The starting design is a 119-residue nanobody set against a bacterial type-4 uracil-DNA glycosylase, an enzyme that removes uracil from DNA. All structures and binding effects here come from calculation, and none has been measured.

Target: MYTREELMEIVSERVKKCTACPLHLNRTNVVVGEGNLDTRIVFVGEGPGEEEDKTGRPFVGRAGMLLTELLRESGIRREDVYICNVVKCRPPNNRTPTPEEQAACGHFLLAQIEIINPDVIVALGATALSFFVDGKKVSITKVRGNPIDWLGGKKVIPTFHPSYLLRNRSNELRRIVLEDIEKAKSFIKKEG

Starting nanobody: QVKLQESGGGLVQPGGSLRLSCASSVPVIKFLRLGWYRQAPGKQRELVAGIVDPELLFYADSVKGRFTISRDDAKNTVFLQMNSLTTEDTAVYYCNAFRHVGGRLQHYWGQGTQVTVSS

Modelled complex:
């Protein structure tokens, strides 16, 4: 019987060797995810940027630092949750991954979610949201904060990607994301 | 069209065992992941177990050590061996599979098989 840590290491080794889509051609490091595998809440973004590609860690560039700050303001230590992305390899020039690239990589995200088995998932931005709505195009601005029922009785809370807040600095957008995170925390099941 | 058909459900006493089968109309090697979910009355469908291959198996905490998932590629079948059953295991059990088709990720569900654990 493998532990969650051992299972995630198997996933990590497979991601490192993956060539299922063109994104592998320009990566420096894969970015599998990081954090607490026993957590009840998982944060899912789009994919690695420049700093993530260099380090192999998710959300460590400017958007990642903002996410870490938002988590802290919500009373969440970054090390107490799990953070990952839909695609595990950096797209060239930080472009949005294509639907085909997302689909080719998405089974790793499904495995990670099933290994961790959280109560709630925060989808950071439209690409992450798209994974949880079967590739449908849904406006993030219209649905953010509204819980989505997902596979296995899980809730998905869509919110803005931190990079959008970097481009559109406002106290209002910051407050909205904090409210969405608080909504997600409300779906964490209490231990019996 | 992909079809998944569960079998092996039934009535069993607490402490008993059942083996569920899920027959696939396509080779099981074509799926990225096969699994079992269950839904008890008044509850949402929950993950029970999943299998990618013999090295990558995962289980809900509530069934670890009691349930074993396996697959037989020659028979195009996935199994769930359920031991030490309790009344908490009473549910409809669904086979689920995940496949990459035409540049899309698609899920497939069986119709379900009832498992009832009662003295």
């Amino acid at each position: 019987m493998y532990t969650r840590e051992e299972l995630m290491e198997i996933v990590s080794e497979r991601v490192k060797k993956c060539t299922a889509c063109p994104l592998h051609l320009n990566r420096t490091n894969v970015v599998v995810g990081e954090g607490n595998l026993d957590t009840r809440i998982v944060f899912v973004g789009e994919g690695p940027g420049e700093e993530e590609d260099k380090t192999g860690r998710p959300f460590v560039g400017r958007a990642g630092m903002l996410l870490t700050e938002l988590l802290r303001e919500s009373g969440i230590r970054r090390e107490d949750v799990y953070i990952c992305n839909v695609v595990k390899c950096r797209p060239p020039n930080n472009r949005t991954p294509t639907p085909e690239e997302q689909a080719a990589c998405g089974h790793f995200l499904l495995a990670q979610i099933e290994i961790i088995n959280p109560d709630v998932i925060v989808a950071l931005g439209a690409t992450a949201l798209s994974f949880f709505v079967d590739g449908k195009k849904v406006s993030i601005t219209k649905v953010r904060g509204n819980p989505i029922d997902w596979l296995g009785g899980k809730k998905v809370i869509p919110t803005f990607h931190p990079s959008y807040l970097l481009r559109n600095r406002s106290n209002e957008l910051r407050r909205i994301v904090l409210e969405d995170i608080e909504k997600a925390k409300s779906f964490i099941k209490k231990e019996g | 069209q992909v079809k998944l058909q569960e079998s092996g459900g039934g009535l069993v006493q607490p402490g008993g065992s059942l083996r569920l089968s899920c027959a696939s109309s396509v080779p099981v090697i074509k799926f990225l992941r096969l699994g079992w979910y269950r839904q008890a009355p008044g509850k949402q469908r929950e993950l029970v177990a999943g299998i990618v291959d013999p090295e990558l198996l995962f289980y809900a905490d509530s069934v670890k050590g009691r349930f074993t998932i396996s697959r037989d590629d020659a028979k195009n079948t996935v199994f769930l061996q359920m031991n030490s059953l309790t009344t908490e295991d009473t549910a409809v059990y669904y086979c689920n599979a995940f496949r990459h088709v035409g540049g899309r990720l698609q899920h497939y569900w069986g119709q379900g098989t009832q498992v009832t654990v009662s003295s």

Numbering runs sequentially along each chain, without an antibody scheme. The nanobody's CDR2 loop lies on the target's N-terminal helix, where binder D53 and E55 form salt bridges with R14 and binder L56 rests on I10, V11 and R14. CDR1 and CDR3 cover the helical surface from target A103 to E114. The framework takes part too: Y37 hydrogen-bonds to target E114, R45 pairs backbones with target G153, and D61 forms a salt bridge with target R4. Every mutation below is in the nanobody and is made on the current lead, the best design so far.

What happens with L32Q and L105H, given that L32 in CDR1 rests on target H107 and L105 in CDR3 on target A103 and G106?

Prediction: This design is a better predicted binder and becomes the current lead. Q32 keeps the contact with target H107, while H105 lies against A103 and reaches F131. An aromatic ring may suit that phenylalanine, though the two mutations cannot be judged separately.

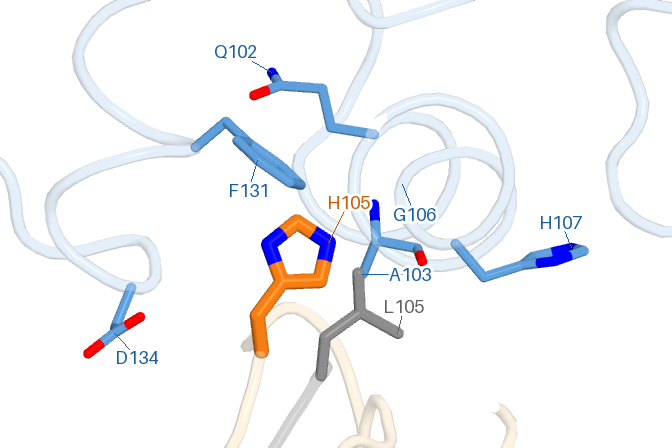
L105H near target A103, G106 and F131, with the old side chain gray, the new one orange and the target's residues blue. In every panel, a dashed line is a polar contact in that particular model; only those that persist from model to model count as bonds in the text.

In CDR2, L57 only grazes target L7, and in CDR3, H100 sits against target A103 and A104. How do L57R and H100A fare?

Prediction: The calculation favors the pair, and both are carried forward. R57 stays at the margin, A100 keeps only the A103 contact, and the binder's H107 now meets target L110. A smaller residue at 100 may let CDR3 settle against the helix, but either mutation could be responsible.

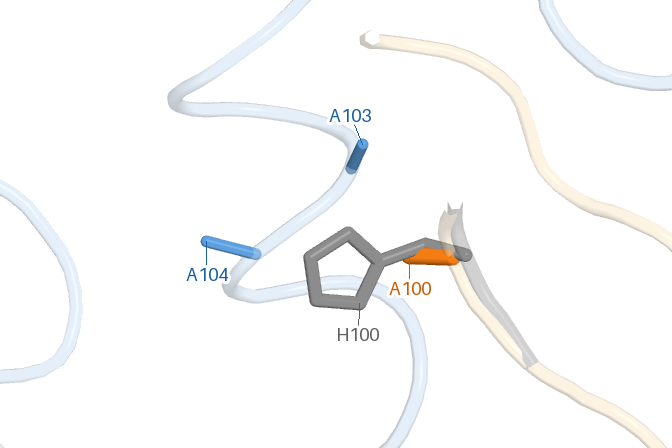
H100A beside target A103 and A104.

What about Q32T with D53E, when Q32 touches target H107 and D53 forms a salt bridge with target R14?

Prediction: Binding is predicted to be much weaker, so the current lead stays. T32 still touches target H107, but E53 trades the salt bridge for a backbone hydrogen bond to R14, and binder L56 loses target V11. The charge is unchanged, which suggests that side-chain length matters at 53, although Q32T may contribute.

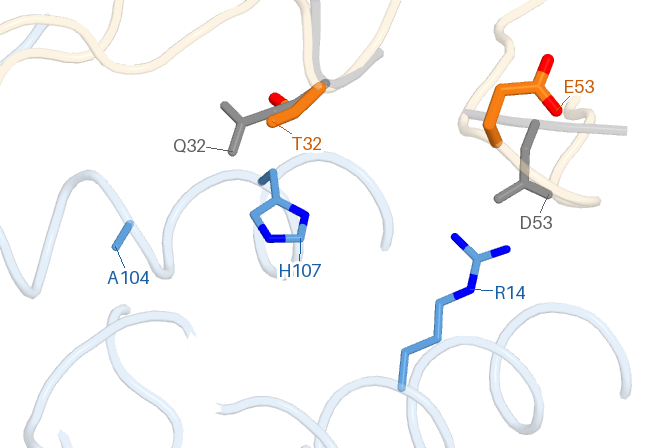
Q32T and D53E with target R14, A104 and H107.

F58 in CDR2 covers target E114 and I115. In CDR3, F98 covers target H107 and L110, and G103 brushes P99, E100 and A103. What do F58N, F98L and G103S do?

Prediction: The design is predicted to bind worse and is set aside. N58 and L98 keep the old partners, N58 adds a hydrogen bond to the backbone of target E114, and S103 settles on P99 and E100. The contacts do not explain the drop, though less nonpolar surface against I115 and L110 is a plausible cause.

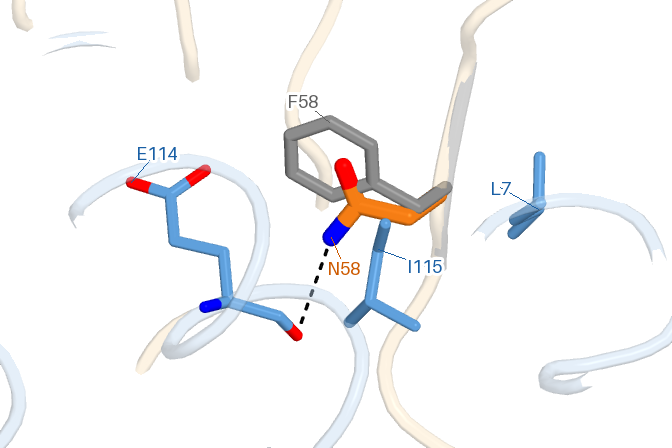
F58N near target L7, E114 and I115.

And if F98L comes with Y59R and R104S? F98 lies on target H107 and L110, Y59 in CDR2 touches target M1, and R104 in CDR3 skims target A103 and D134.

Prediction: This is a far poorer predicted binder, and it is dropped. R59 and L98 keep their partners and S104 still skims A103, but the binder's H107 comes away from target L110 and L151. Looser CDR3 packing may be the cause, with no single mutation clearly responsible.

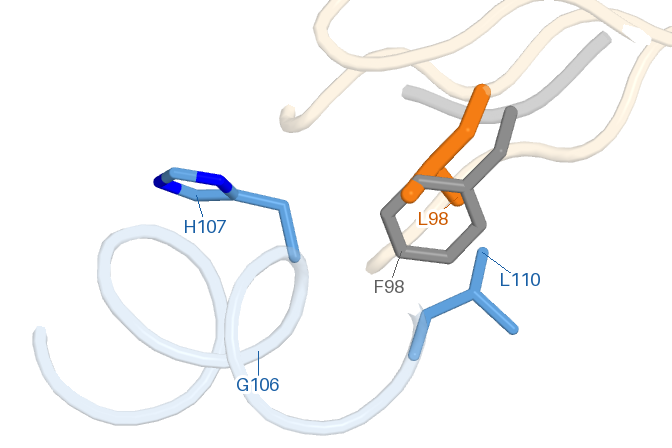
F98L beside target G106, H107 and L110.

How does the calculation treat D53Y and Y59I, which replace a salt bridge to target R14 and a contact with target M1?

Prediction: It strongly disfavors them, and neither is kept. Y53 lies against target R14, H107 and F108 and hydrogen-bonds to that histidine, while I59 stays on M1. The salt bridge is gone, however, and binder L56 loses V11 and R14. As with glutamate, a larger residue at 53 seems to disturb the neighboring leucine.

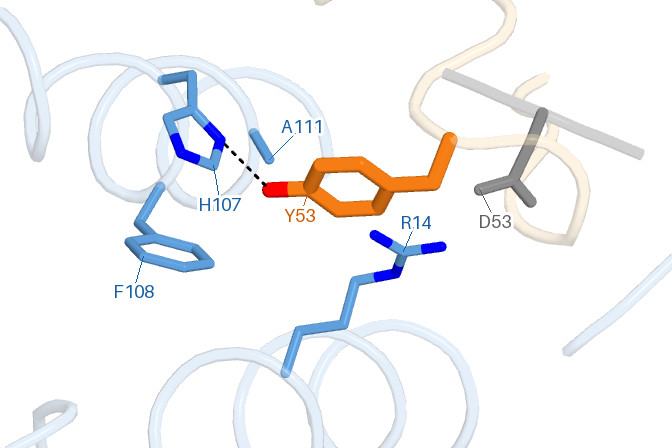
D53Y among target R14, H107, F108 and A111.

What follows from Q32V, L56R and R57G? Q32 touches target H107, L56 nestles among target L7, I10, V11 and R14, and R57 just reaches L7.

Prediction: Predicted binding is far weaker, leaving the current lead in place. V32 keeps its contact and G57 remains peripheral, but R56 shifts to target Y2 and I10, giving up the rest of the patch. A positive side chain probably fits poorly on a nonpolar surface bordered by arginine, though the other mutations may share the cost.

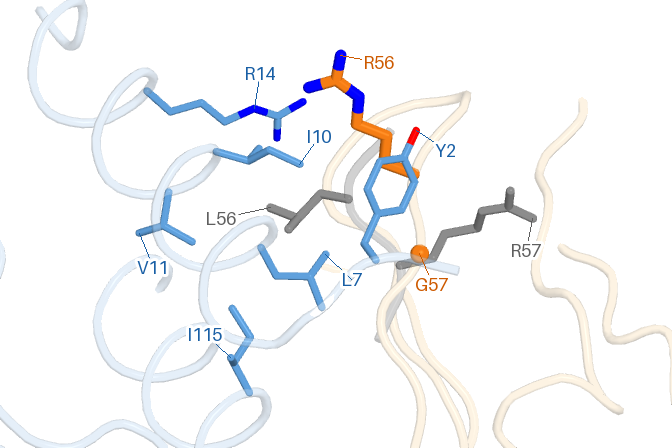
L56R and R57G with target Y2, L7, I10, V11 and R14.

R57 makes only glancing contact with target L7, as does G103 with target P99, E100 and A103. What is the effect of R57K and G103N?

Prediction: The design is predicted to bind about as well as the current lead, which stays. K57 is just as peripheral, and N103 rests on target P99 and E100. Added contact at this edge appears to be worth little.

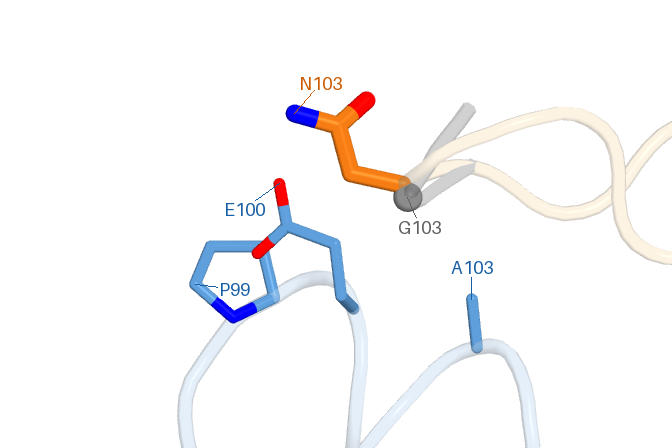
G103N near target P99, E100 and A103.

How do F98W and G103R compare, with F98 on target H107 and L110, and G103 just within reach of target P99, E100 and A103?

Prediction: The calculation finds little difference, and the pair is not adopted. W98 adds target G106, R103 lies on P99 and E100, and binder H105 gains a backbone hydrogen bond with target D134. Meanwhile binder L56 loses target I10 and binder H107 loses target L110, so gains and losses may cancel.

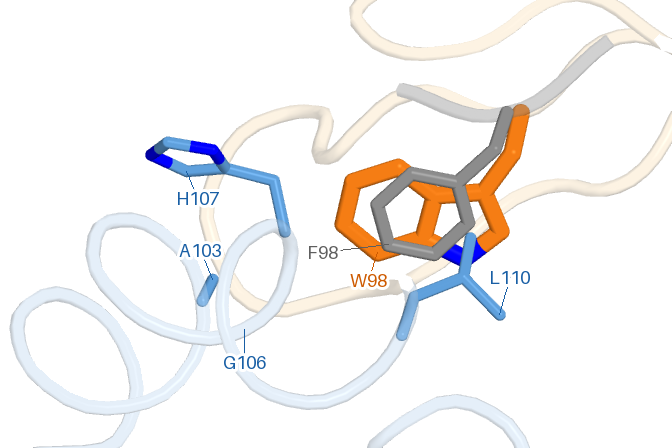
F98W against target A103, G106, H107 and L110.

What comes of G103K and R104L, where G103 skims target P99, E100 and A103, and R104 skims target A103 and D134?

Prediction: Predicted binding is essentially unchanged, and so is the current lead. K103 meets target P99 and E100, and L104 meets G135. Like arginine, lysine forms no salt bridge with E100, which may explain why the positive charge brings no evident benefit.

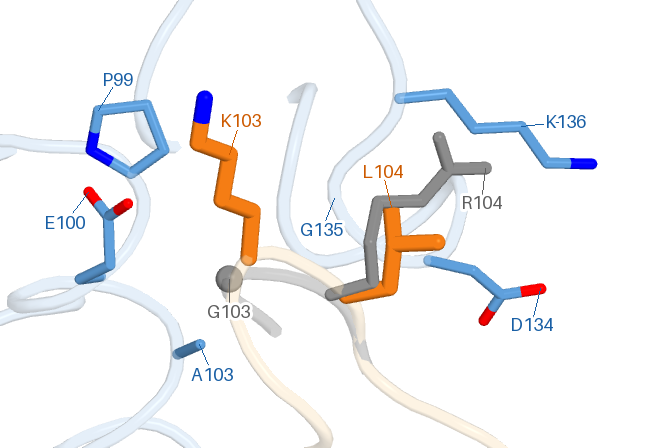
G103K and R104L near target P99, E100, A103, D134 and G135.

R33 in CDR1 lies on target L110 and forms a salt bridge with E114. In CDR3, G102 has no steady partner and G103 brushes target P99, E100 and A103. What happens with R33Y, G102R and G103D?

Prediction: The design is predicted to bind better and takes over as the current lead. Y33 keeps target L110 but gives up the salt bridge, R102 grazes E100 and A103, and D103 rests on P99 and the like-charged E100. Binder L47 gains target N117, while binder Q44 leaves G153. The contacts offer no clear explanation. Tyrosine may suit L110, and replacing glycines may stiffen the loop, but no mutation is isolated.

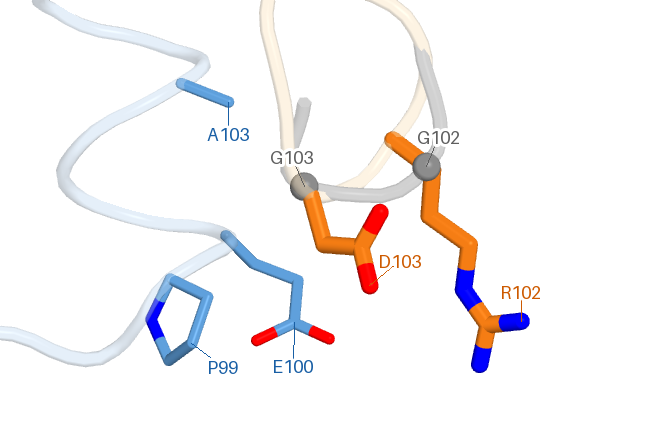
G102R and G103D beside target P99, E100 and A103.

What about E55F and R102N, given that E55 in CDR2 pairs with target R14 and R102 grazes target E100 and A103?

Prediction: This is a poorer predicted binder and is not kept. F55 finds no steady partner, while N102 grazes the same residues as before. Binder L56 loses target V11, and binder H105 loses a hydrogen bond to the backbone of target A103. The missing salt bridge is the likeliest cause, despite small gains elsewhere.

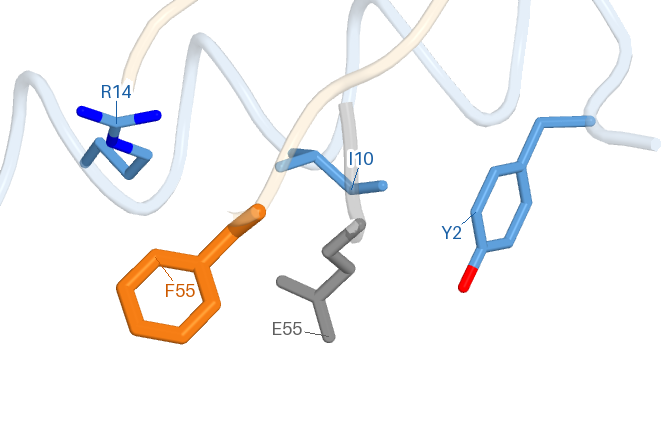
E55F near target Y2, I10 and R14.

F58 covers target E114 and I115, and the binder's H107 in CDR3 lies on target L110 and L151. How do F58L and H107K fare?

Prediction: They are heavily disfavored by the calculation and left behind. L58 touches target L7 and I115, and K107 leaves both leucines for a salt bridge with D134. The framework loses its backbone hydrogen bond to target G153 and its contacts with G152 and N117. The new charge pair probably cannot repay the lost packing.

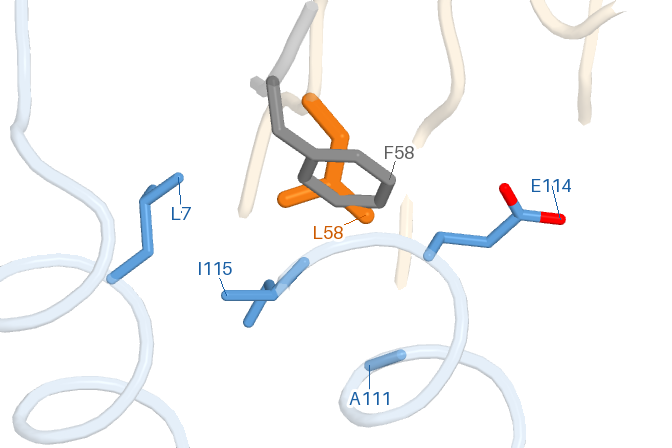
F58L among target L7, A111, E114 and I115.

What do L56D and R104K do, when L56 sits among target L7, I10, V11 and R14, and R104 skims target A103, D134 and G135?

Prediction: The design is predicted to bind far worse, and the current lead stands. No reliable placement emerges, so new contacts cannot be described. R104K is a mild change at the rim, which points to the charge placed on a largely nonpolar patch at 56.

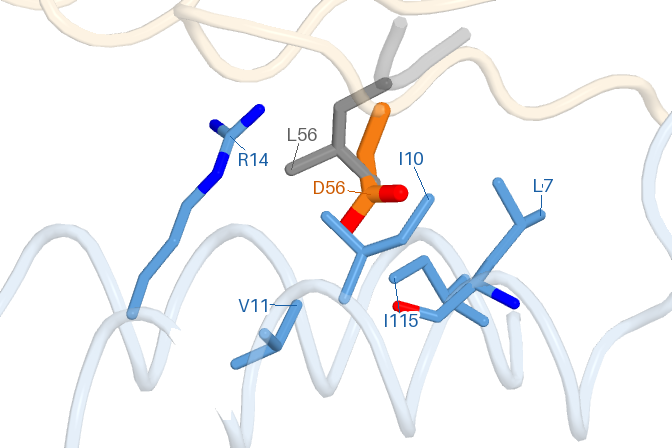
L56D laid onto the earlier design's pose, with target L7, I10, V11, R14 and I115.

R57 just reaches target L7, and F58 rests on target E114 and I115. What is the result of R57A and F58I?

Prediction: Predicted binding is about level with the current lead, which is retained. A57 still grazes L7 and I58 keeps both partners, while binder Y33 gains target E114 and binder L56 loses V11. An aromatic ring seems dispensable at 58. The designs carrying asparagine or leucine there may have suffered from fit or from their other mutations.

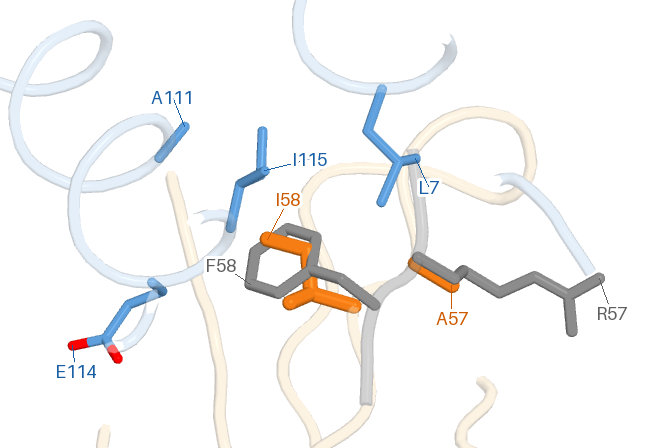
R57A and F58I near target L7, A111, E114 and I115.

How do E55R and L56P compare, replacing a salt bridge to target R14 and the leucine on target L7, I10, V11 and R14?

Prediction: The calculation disfavors them sharply and gives no dependable pose, so neither is kept. Arginine would plausibly repel target R14, and proline would shrink the nonpolar contact and constrain the loop. Either could account for the result.

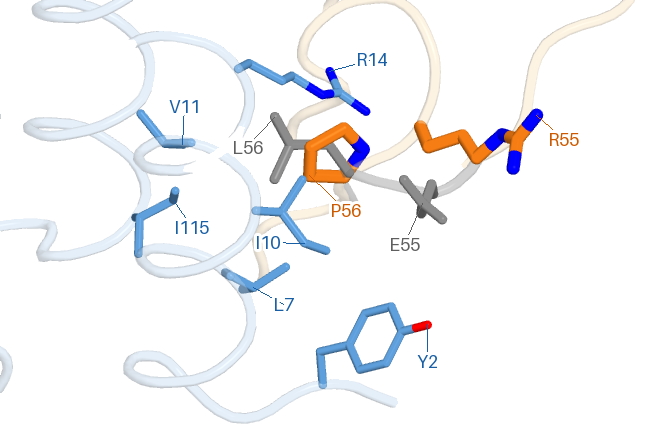
E55R and L56P laid onto the earlier design's pose, with target L7, I10, V11 and R14.

V52 in CDR2 brushes target R14, while H105 lies on target A103 and F131 and hydrogen-bonds to the A103 backbone. What happens with V52P and H105Y?

Prediction: Predicted binding is much weaker, and the current lead remains. P52 meets target A111. Y105 moves the hydrogen bond to the backbone of target Q102 and spreads over Q102, A103, F131, D134 and G135. Binder L56 loses target V11 and R14, however, so a CDR2 reshaped by proline may outweigh the broader contact at 105.

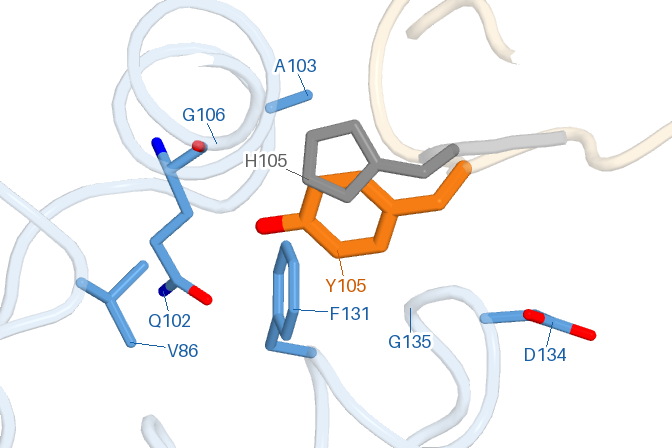
H105Y among target Q102, A103, F131, D134 and G135.

The best design overall carries L32Q, R33Y, L57R, H100A, G102R, G103D and L105H. It is a far better predicted binder than the start, and its interface is modelled with confidence.

Final nanobody: QVKLQESGGGLVQPGGSLRLSCASSVPVIKFQYLGWYRQAPGKQRELVAGIVDPELRFYADSVKGRFTISRDDAKNTVFLQMNSLTTEDTAVYYCNAFRAVRDRHQHYWGQGTQVTVSS

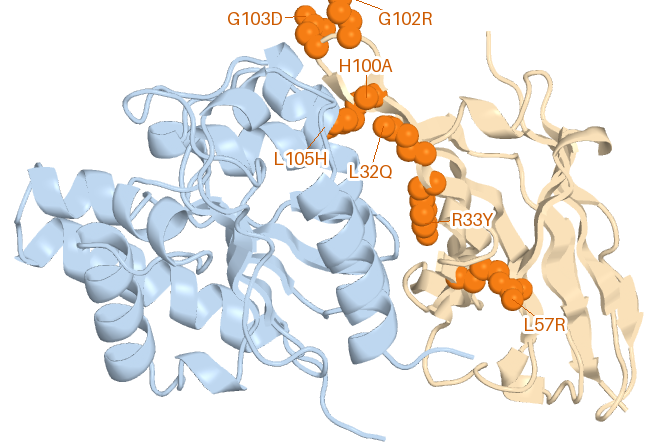
The whole final complex, with the target pale blue, the binder pale orange and the side chains that differ from the start as orange spheres.

So what does this target want from a binder? Mutations always came in groups, so each preference is an inference. The predictions most clearly favor keeping CDR2 seated on the N-terminal helix, with leucine at binder position 56 on target L7, I10, V11 and R14, and with aspartate at 53 and glutamate at 55 pairing with R14. At 58 they accept phenylalanine or isoleucine over target E114 and I115.

Around target H107 and L110, the favored design has glutamine at binder position 32, tyrosine at 33 and an aromatic residue at 98. It has a small residue at 100, histidine at 105 against target A103 and F131, and histidine at 107 against target L110 and L151. It also retains Y59 on target M1 and the framework contacts with target R4, E114 and the stretch from L151 to G153. Binder positions 57, 103 and 104 appear tolerant of varied side chains.

The predictions argue against charge or proline at 56, larger residues at 53, removing the acid at 55, and probably proline at 52, leucine at 98 and lysine at 107. New hydrogen bonds or salt bridges do not rescue designs that loosen the existing nonpolar packing.